Mutating a nanobody against a carp CARD domain-containing protein

The target is a CARD domain-containing protein from Cyprinus carpio.

Target sequence: MASTQQSAQEFLGNGHNLLTGSHLNCDPVIEALNQCKFFKTEDLNSIESADITQDKIKIILDLVISKGEEACYKFLKILDKKR

Starting nanobody, numbered sequentially along the chain: QVQLVESGGGLVQAGGSLRLSCVVSGSISGFFILGWYRQAPGKQRELVAAIFENGYEAYVDSVKGRFTISKDNAKKTVYLQMNSLKPEDTADYFCNLFYFDSHSSNVWGQGTQVTVSS

Folding the sequences together gives this model.
């Protein structure tokens, strides 16, 4: 009943397997996150190294979680807007 | 402020179906995600399905093709249709609302028990 504090980072940790198993279209998500300046060149190279979409999603989630709360929040907002 | 109330749990044979309901009361401002978690005895609570405001649905692999999350905005209700139930689906099922107001917040229901007999 009462609200509890949960960060966007914690939510993504809880949903990591759920999102990794999805057929999320990664391209618009990568573009939107890159426009927010969260990705460096080496981050983009890591994502591009993946052969299949599920591995790409896993790399994106790990990177976003590692970059902290603001990145996690933006990722969730992008998913809600982009589909 | 915001409250979640689950219903629809019960005892069902393997292969059967149940539909869980979660009624959201109160006002939500900002962006939110509705979800269903489950917790079997002695295990950690796990997120099994989520639905975003824009209708994007995501599921863990173990329930894909069997469970469907949906919402009815007019009734302020989220559903979990569970088909082809297995004994390993036995758990307390919790409705969850994760939302952003001035701070990120997490609201939980009281839970509804689902027991799947072999």
């Amino acid at each position: 009943m009462a609200s509890t504090q949960q960060s966007a980072q914690e939510f993504l940790g809880n949903g990591h397997n759920l999102l990794t198993g999805s057929h999320l279209n990664c391209d618009p998500v990568i573009e939107a996150l890159n426009q927010c300046k969260f990705f460096k060149t080496e981050d983009l190279n890591s994502i591009e190294s993946a052969d299949i979409t599920q591995d790409k999603i896993k790399i994106i989630l790990d990177l976003v979680i590692s970059k902290g709360e603001e990145a996690c929040y933006k990722f969730l907002k992008i998913l809600d807007k982009k589909r | 402020q915001v409250q979640l109330v689950e219903s629809g749990g019960g005892l069902v044979q393997a292969g059967g179906s149940l539909r869980l309901s979660c009624v959201v009361s109160g006002s939500i401002s900002g962006f939110f995600i509705l979800g269903w978690y489950r917790q079997a005895p002695g295990k950690q609570r796990e997120l099994v399905a989520a639905i975003f405001e824009n209708g994007y649905e995501a599921y863990v692999d173990s329930v894909k093709g069997r469970f469907t999350i949906s919402k009815d905005n007019a009734k302020k209700t989220v559903y979990l249709q569970m088909n082809s139930l297995k004994p390993e689906d036995t758990a307390d099922y919790f409705c969850n609302l994760f939302y952003f107001d001035s701070h990120s917040s997490n609201v939980w229901g009281q839970g509804t028990q689902v027991t799947v007999s072999s």

All structures and binding outcomes here are predictions from modelled complexes, not measurements.

The first candidate changes the binder's Ala58 to Asn, in CDR2, and predicted affinity falls. Ala58 rests against the target's Leu18, whereas the model cannot place the Asn variant with confidence. A polar amide is probably a poor partner for a leucine side chain. The starting design remains the incumbent.

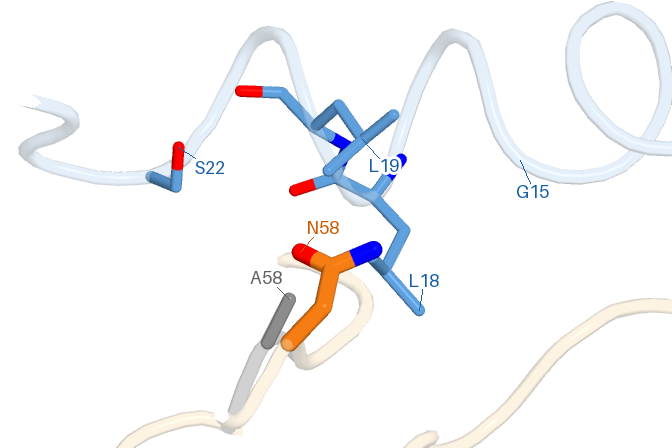
Ala58 to Asn, overlaid on the earlier pose near Gly15, Leu18, Leu19 and Ser22, with the old side chain gray, the new one orange and target residues blue. The close-ups each come from a single predicted structure, whose polar contacts are dashed; the text counts only contacts that most of the models share.

Tyr56 to Leu, also in CDR2, leaves predicted affinity about level. The tyrosine's hydrogen bond to target Ser22 gives way to a nonpolar contact with target Leu24. Elsewhere, binder Tyr37 gains a hydrogen bond to target Gln6 and binder Phe52 reaches target Leu19, while binder Asn106 loses its backbone hydrogen bond with target Thr4. The gains and losses seem to cancel, and the incumbent stays.

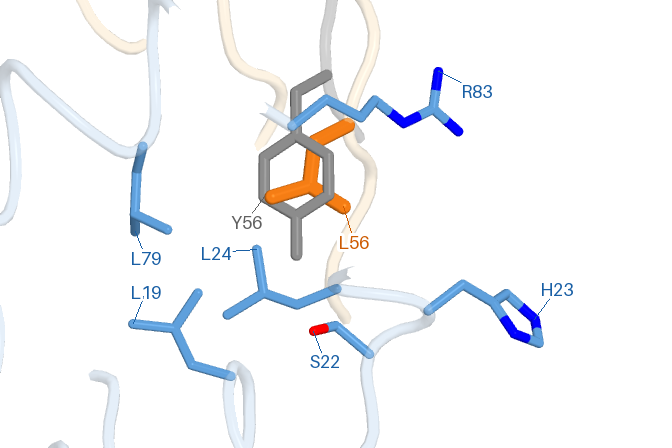
Tyr56 to Leu, with target Leu19, Ser22, Leu24 and Leu79.

Changing Phe52 to Val in CDR2 is predicted to weaken binding. The phenyl ring lies against Leu76, Leu79 and Asp80 on a target helix, and no reliable pose emerges with valine. The short, branched side chain presumably cannot cover the same surface, and the mutation is dropped.

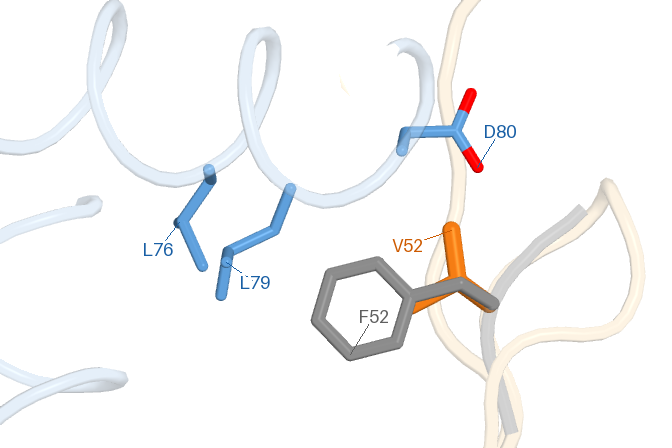
Phe52 to Val, overlaid on the earlier pose beside target Leu76, Leu79 and Asp80.

With Phe98 to Leu, in CDR3, the modelled interaction gets stronger. Phe98 touches the target's Gln6, Ser7, Ala8 and Phe11, while leucine keeps only Phe11. Other binder residues gain contacts, however: Ile33 with target Leu76, Tyr37 with target Asn14 and Leu47 with target Phe11. Binder Asn106 gives up its hydrogen bond to target Gln6. A smaller hydrophobic side chain may let the surrounding surface settle closer to the target. This candidate becomes the incumbent.

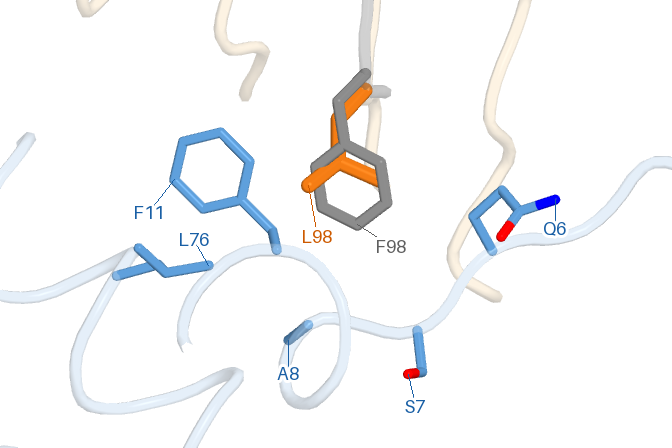
Phe98 to Leu, with target Gln6, Ser7, Ala8, Phe11 and Leu76.

Ser102 to Pro, in CDR3, makes a poorer predicted binder and is set aside. The serine has no consistent contact with the target, so lost contacts do not explain why the proline variant's placement is uncertain. Proline restricts the backbone and may disturb the loop's shape.

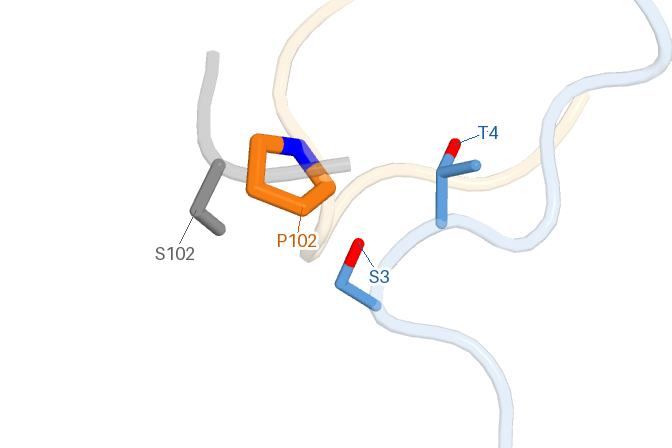
Ser102 to Pro, near target Ser3 and Thr4.

Predicted affinity falls when Ala50 in CDR2 is changed to Gly. The alanine methyl group touches the target's Phe11, and without it the model finds no convincing arrangement. Glycine both removes a nonpolar contact and loosens the backbone, and either could matter. Ala50 stays.

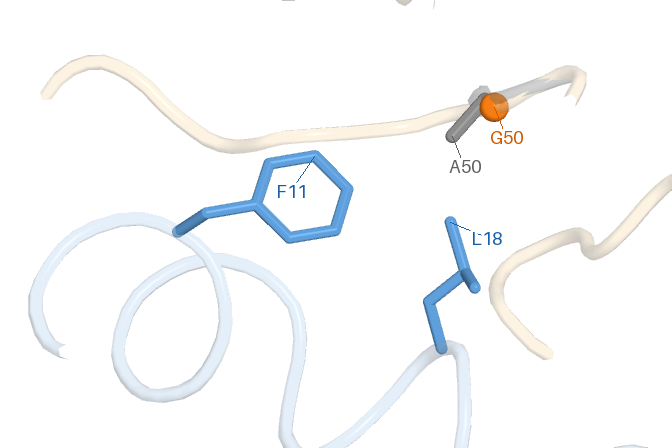
Ala50 to Gly, with target Phe11 and Leu18.

The Phe52 to Tyr candidate is less likely to bind, by the model. Phenylalanine's contacts with target Leu76, Leu79 and Asp80 give way to an uncertain pose, although the only addition is a hydroxyl. Taken with the valine result, this suggests a snug site that favors a full ring with no polar tip. The incumbent keeps Phe52.

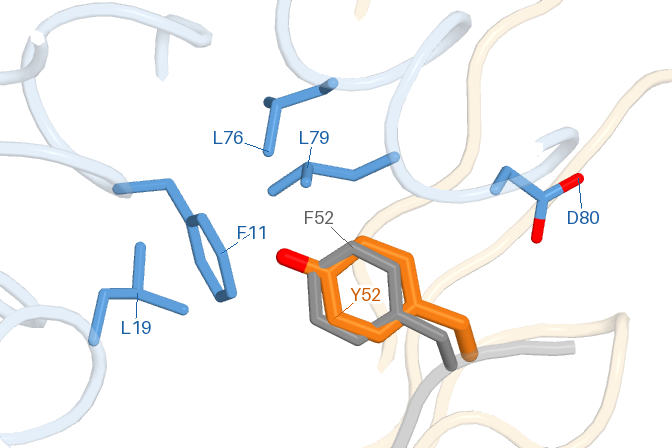
Phe52 to Tyr, among target Phe11, Leu19, Leu76, Leu79 and Asp80.

Asn106 to His, in CDR3, weakens the modelled interaction and is not kept. In the incumbent this asparagine only grazes the target's Thr4, yet the histidine variant has no dependable pose. So faint a contact does not account for the result.

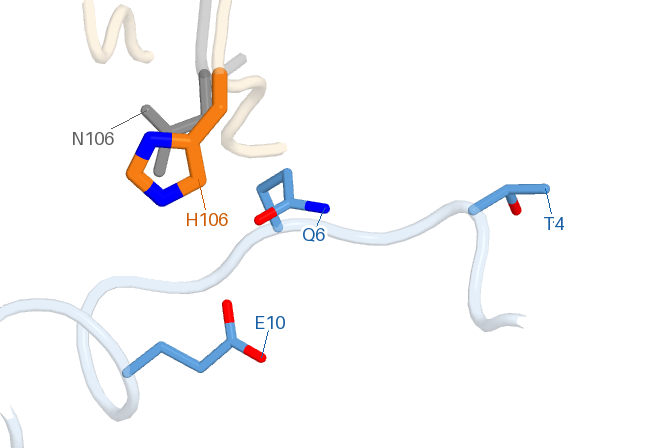
Asn106 to His, near target Thr4, Gln6 and Glu10.

Changing Ile33 to Trp in CDR1 makes predicted affinity fall sharply. Ile33 contacts both Phe11 and Leu76, which lie on different target helices, and the model cannot settle on a complex with tryptophan there. The large indole probably does not fit the space, and the mutation is discarded.

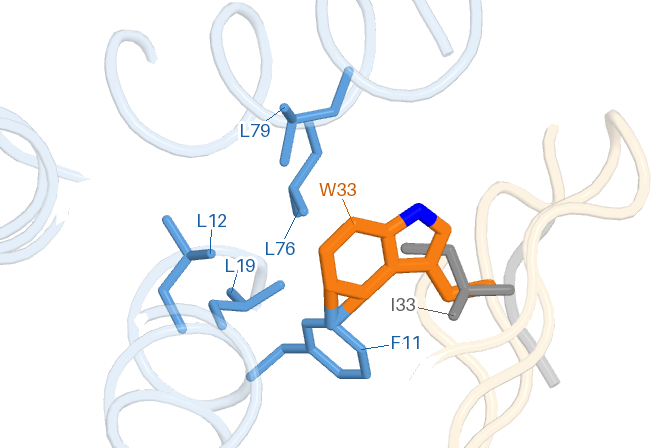
Ile33 to Trp, among target Phe11, Leu19, Leu76 and Leu79.

His103 to Tyr, in CDR3, makes little difference to predicted binding. The histidine holds no steady contact in the incumbent, and tyrosine merely brushes the target's Thr4. The position appears to lie at the rim, where a different ring adds little. His103 is retained.

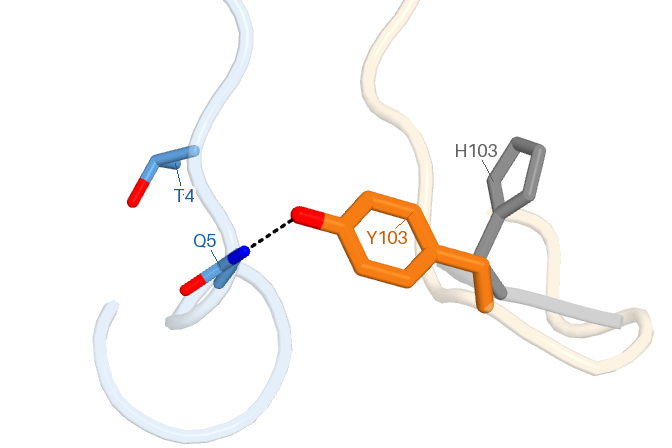
His103 to Tyr, beside target Thr4 and Gln5.

Ile33 to Phe gives a much poorer predicted binder. As with tryptophan, a residue that fits against target Phe11 and Leu76 is replaced and the pose becomes unreliable. Both replacements are hydrophobic, so the likely problem is the bulk and flat shape of an aromatic ring. Ile33 stays.

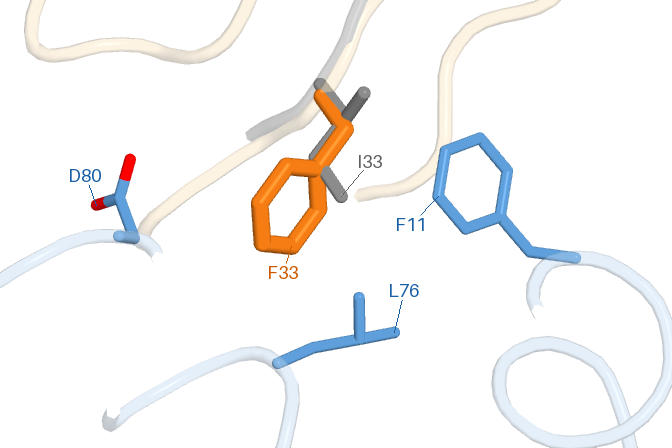
Ile33 to Phe, with target Phe11, Leu76 and Asp80.

When Tyr56 is changed to Phe, predicted affinity rises. In the incumbent, the tyrosine lies against target Leu19 and hydrogen-bonds to target Ser22. Phenylalanine cannot make that bond but touches both residues. Since leucine here was neutral on the starting design, the hydroxyl seems dispensable, and a plain ring may suit this mostly nonpolar patch best. The mutation joins Leu98 in the new incumbent.

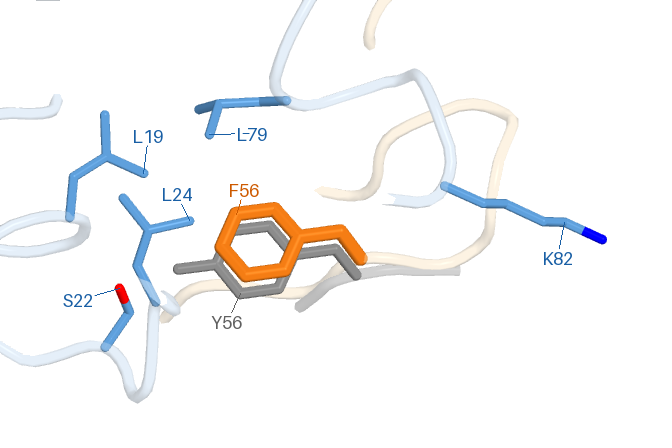
Tyr56 to Phe, with target Leu19, Ser22, Leu24 and Leu79.

Ser104 to Lys, in CDR3, is predicted to weaken binding. In this incumbent the serine hydrogen-bonds to the target's Ser7. Lysine instead makes a backbone hydrogen bond to target Gln5 and leans on target Tyr73, with no salt bridge to the nearby Glu69. These contacts apparently do not make up for the loss of a short, polar fit, and the serine is kept.

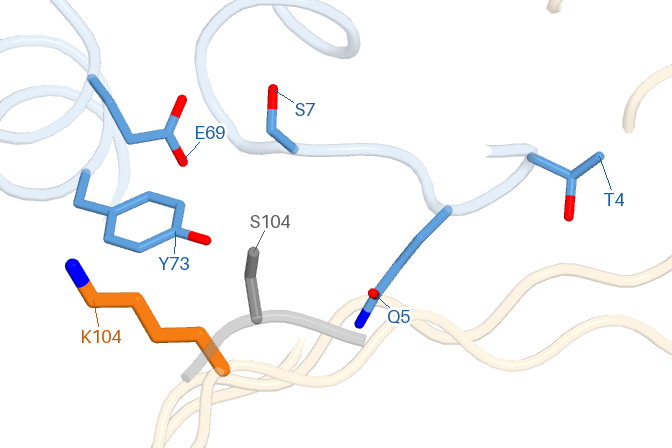
Ser104 to Lys, with target Gln5, Ser7, Glu69 and Tyr73.

The modelled interaction gets weaker with Phe100 to Leu, in CDR3. The ring sits against target Ala8 and Tyr73. Leucine keeps Tyr73, adds a backbone hydrogen bond to it and reaches target Leu76, but loses Ala8. Binder Ser104 also shifts its hydrogen bond from target Ser7 to Glu69, while still touching Ser7. The new contacts do not explain the decline, though a broad ring may fill this spot better than leucine does. The incumbent is unchanged.

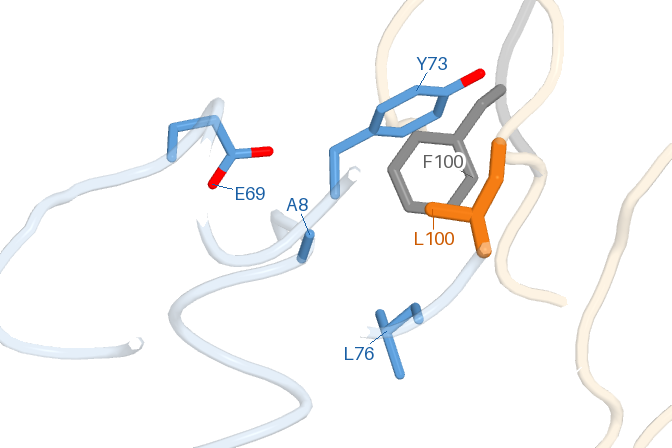
Phe100 to Leu, with target Ala8, Glu69, Tyr73 and Leu76.

Ala58 to Asn, now alongside Leu98 and Phe56, again lowers predicted affinity. This time there is a pose to inspect, and asparagine touches target Leu18 as alanine does. Binder Asn54 gains a hydrogen bond to the backbone of target Lys82, but binder Phe56 loses target Leu19 and binder Val60 loses target Leu18. The amide seems to unsettle the nonpolar packing around it, and it is not carried forward.

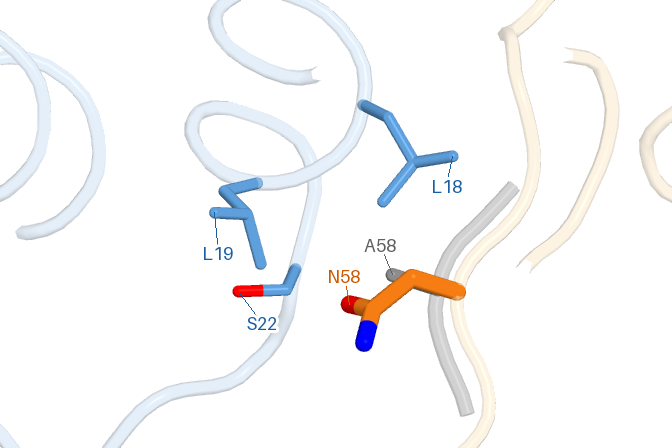
Ala58 to Asn, beside target Leu18, Leu19 and Ser22.

Ala58 to Met is predicted to strengthen binding. Where alanine reaches only target Leu18, methionine extends across Phe11, Gly15, Leu18 and Leu19, although binder Phe56 loses contact with target Ser22. Set against asparagine, this suggests that the site has room for a larger side chain provided it is nonpolar. This candidate becomes the incumbent.

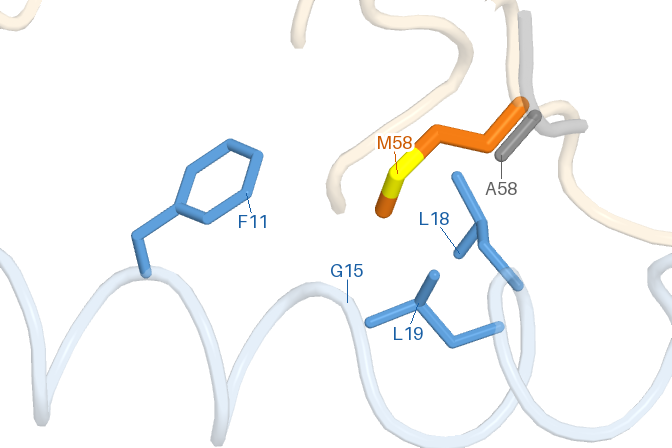
Ala58 to Met, with target Phe11, Gly15, Leu18 and Leu19.

The best design overall carries Phe98 to Leu, Tyr56 to Phe and Ala58 to Met. It is a far better predicted binder than the starting nanobody, and its modelled interface is moderately confident.

Final sequence: QVQLVESGGGLVQAGGSLRLSCVVSGSISGFFILGWYRQAPGKQRELVAAIFENGFEMYVDSVKGRFTISKDNAKKTVYLQMNSLKPEDTADYFCNLLYFDSHSSNVWGQGTQVTVSS

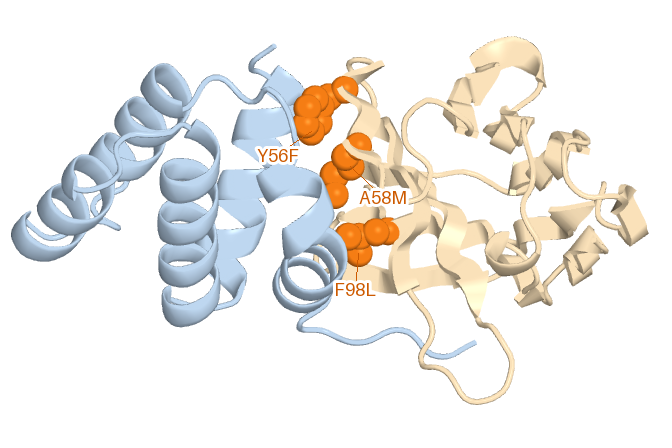
The whole final complex, with the target pale blue, the binder pale orange and the side chains that differ from the start as orange spheres.

The predictions favor a binder that covers the target's hydrophobic helical surface at Phe11, Leu18, Leu19, Leu76 and Leu79 with closely fitted nonpolar side chains. Around target Phe11, they favor binder Ile33, Ala50 and Leu98, with the long, flexible Met58 continuing onto target Leu18 and Leu19. They favor phenylalanine at binder position 52 against target Leu76 and Leu79, at 56 against Leu19, and at 100 against Ala8, Tyr73 and Leu76.

Other modelled contacts come from binder positions that were never varied, so their importance is untested. Phe31, Leu47 and Val60 extend the packing, Asn54 hydrogen-bonds to the target backbone around Leu79 to Arg83, and Tyr37 and Lys64 bond to target Asn14 and Gly21.

On the binder, the predictions argue most strongly against aromatic rings at position 33. They also disfavor Asn at 58, Val or Tyr at 52, Gly at 50 and Leu at 100. Toward the end of CDR3, Pro102, Lys104 and His106 each lower predicted affinity, so a residue with few contacts is not necessarily free to change.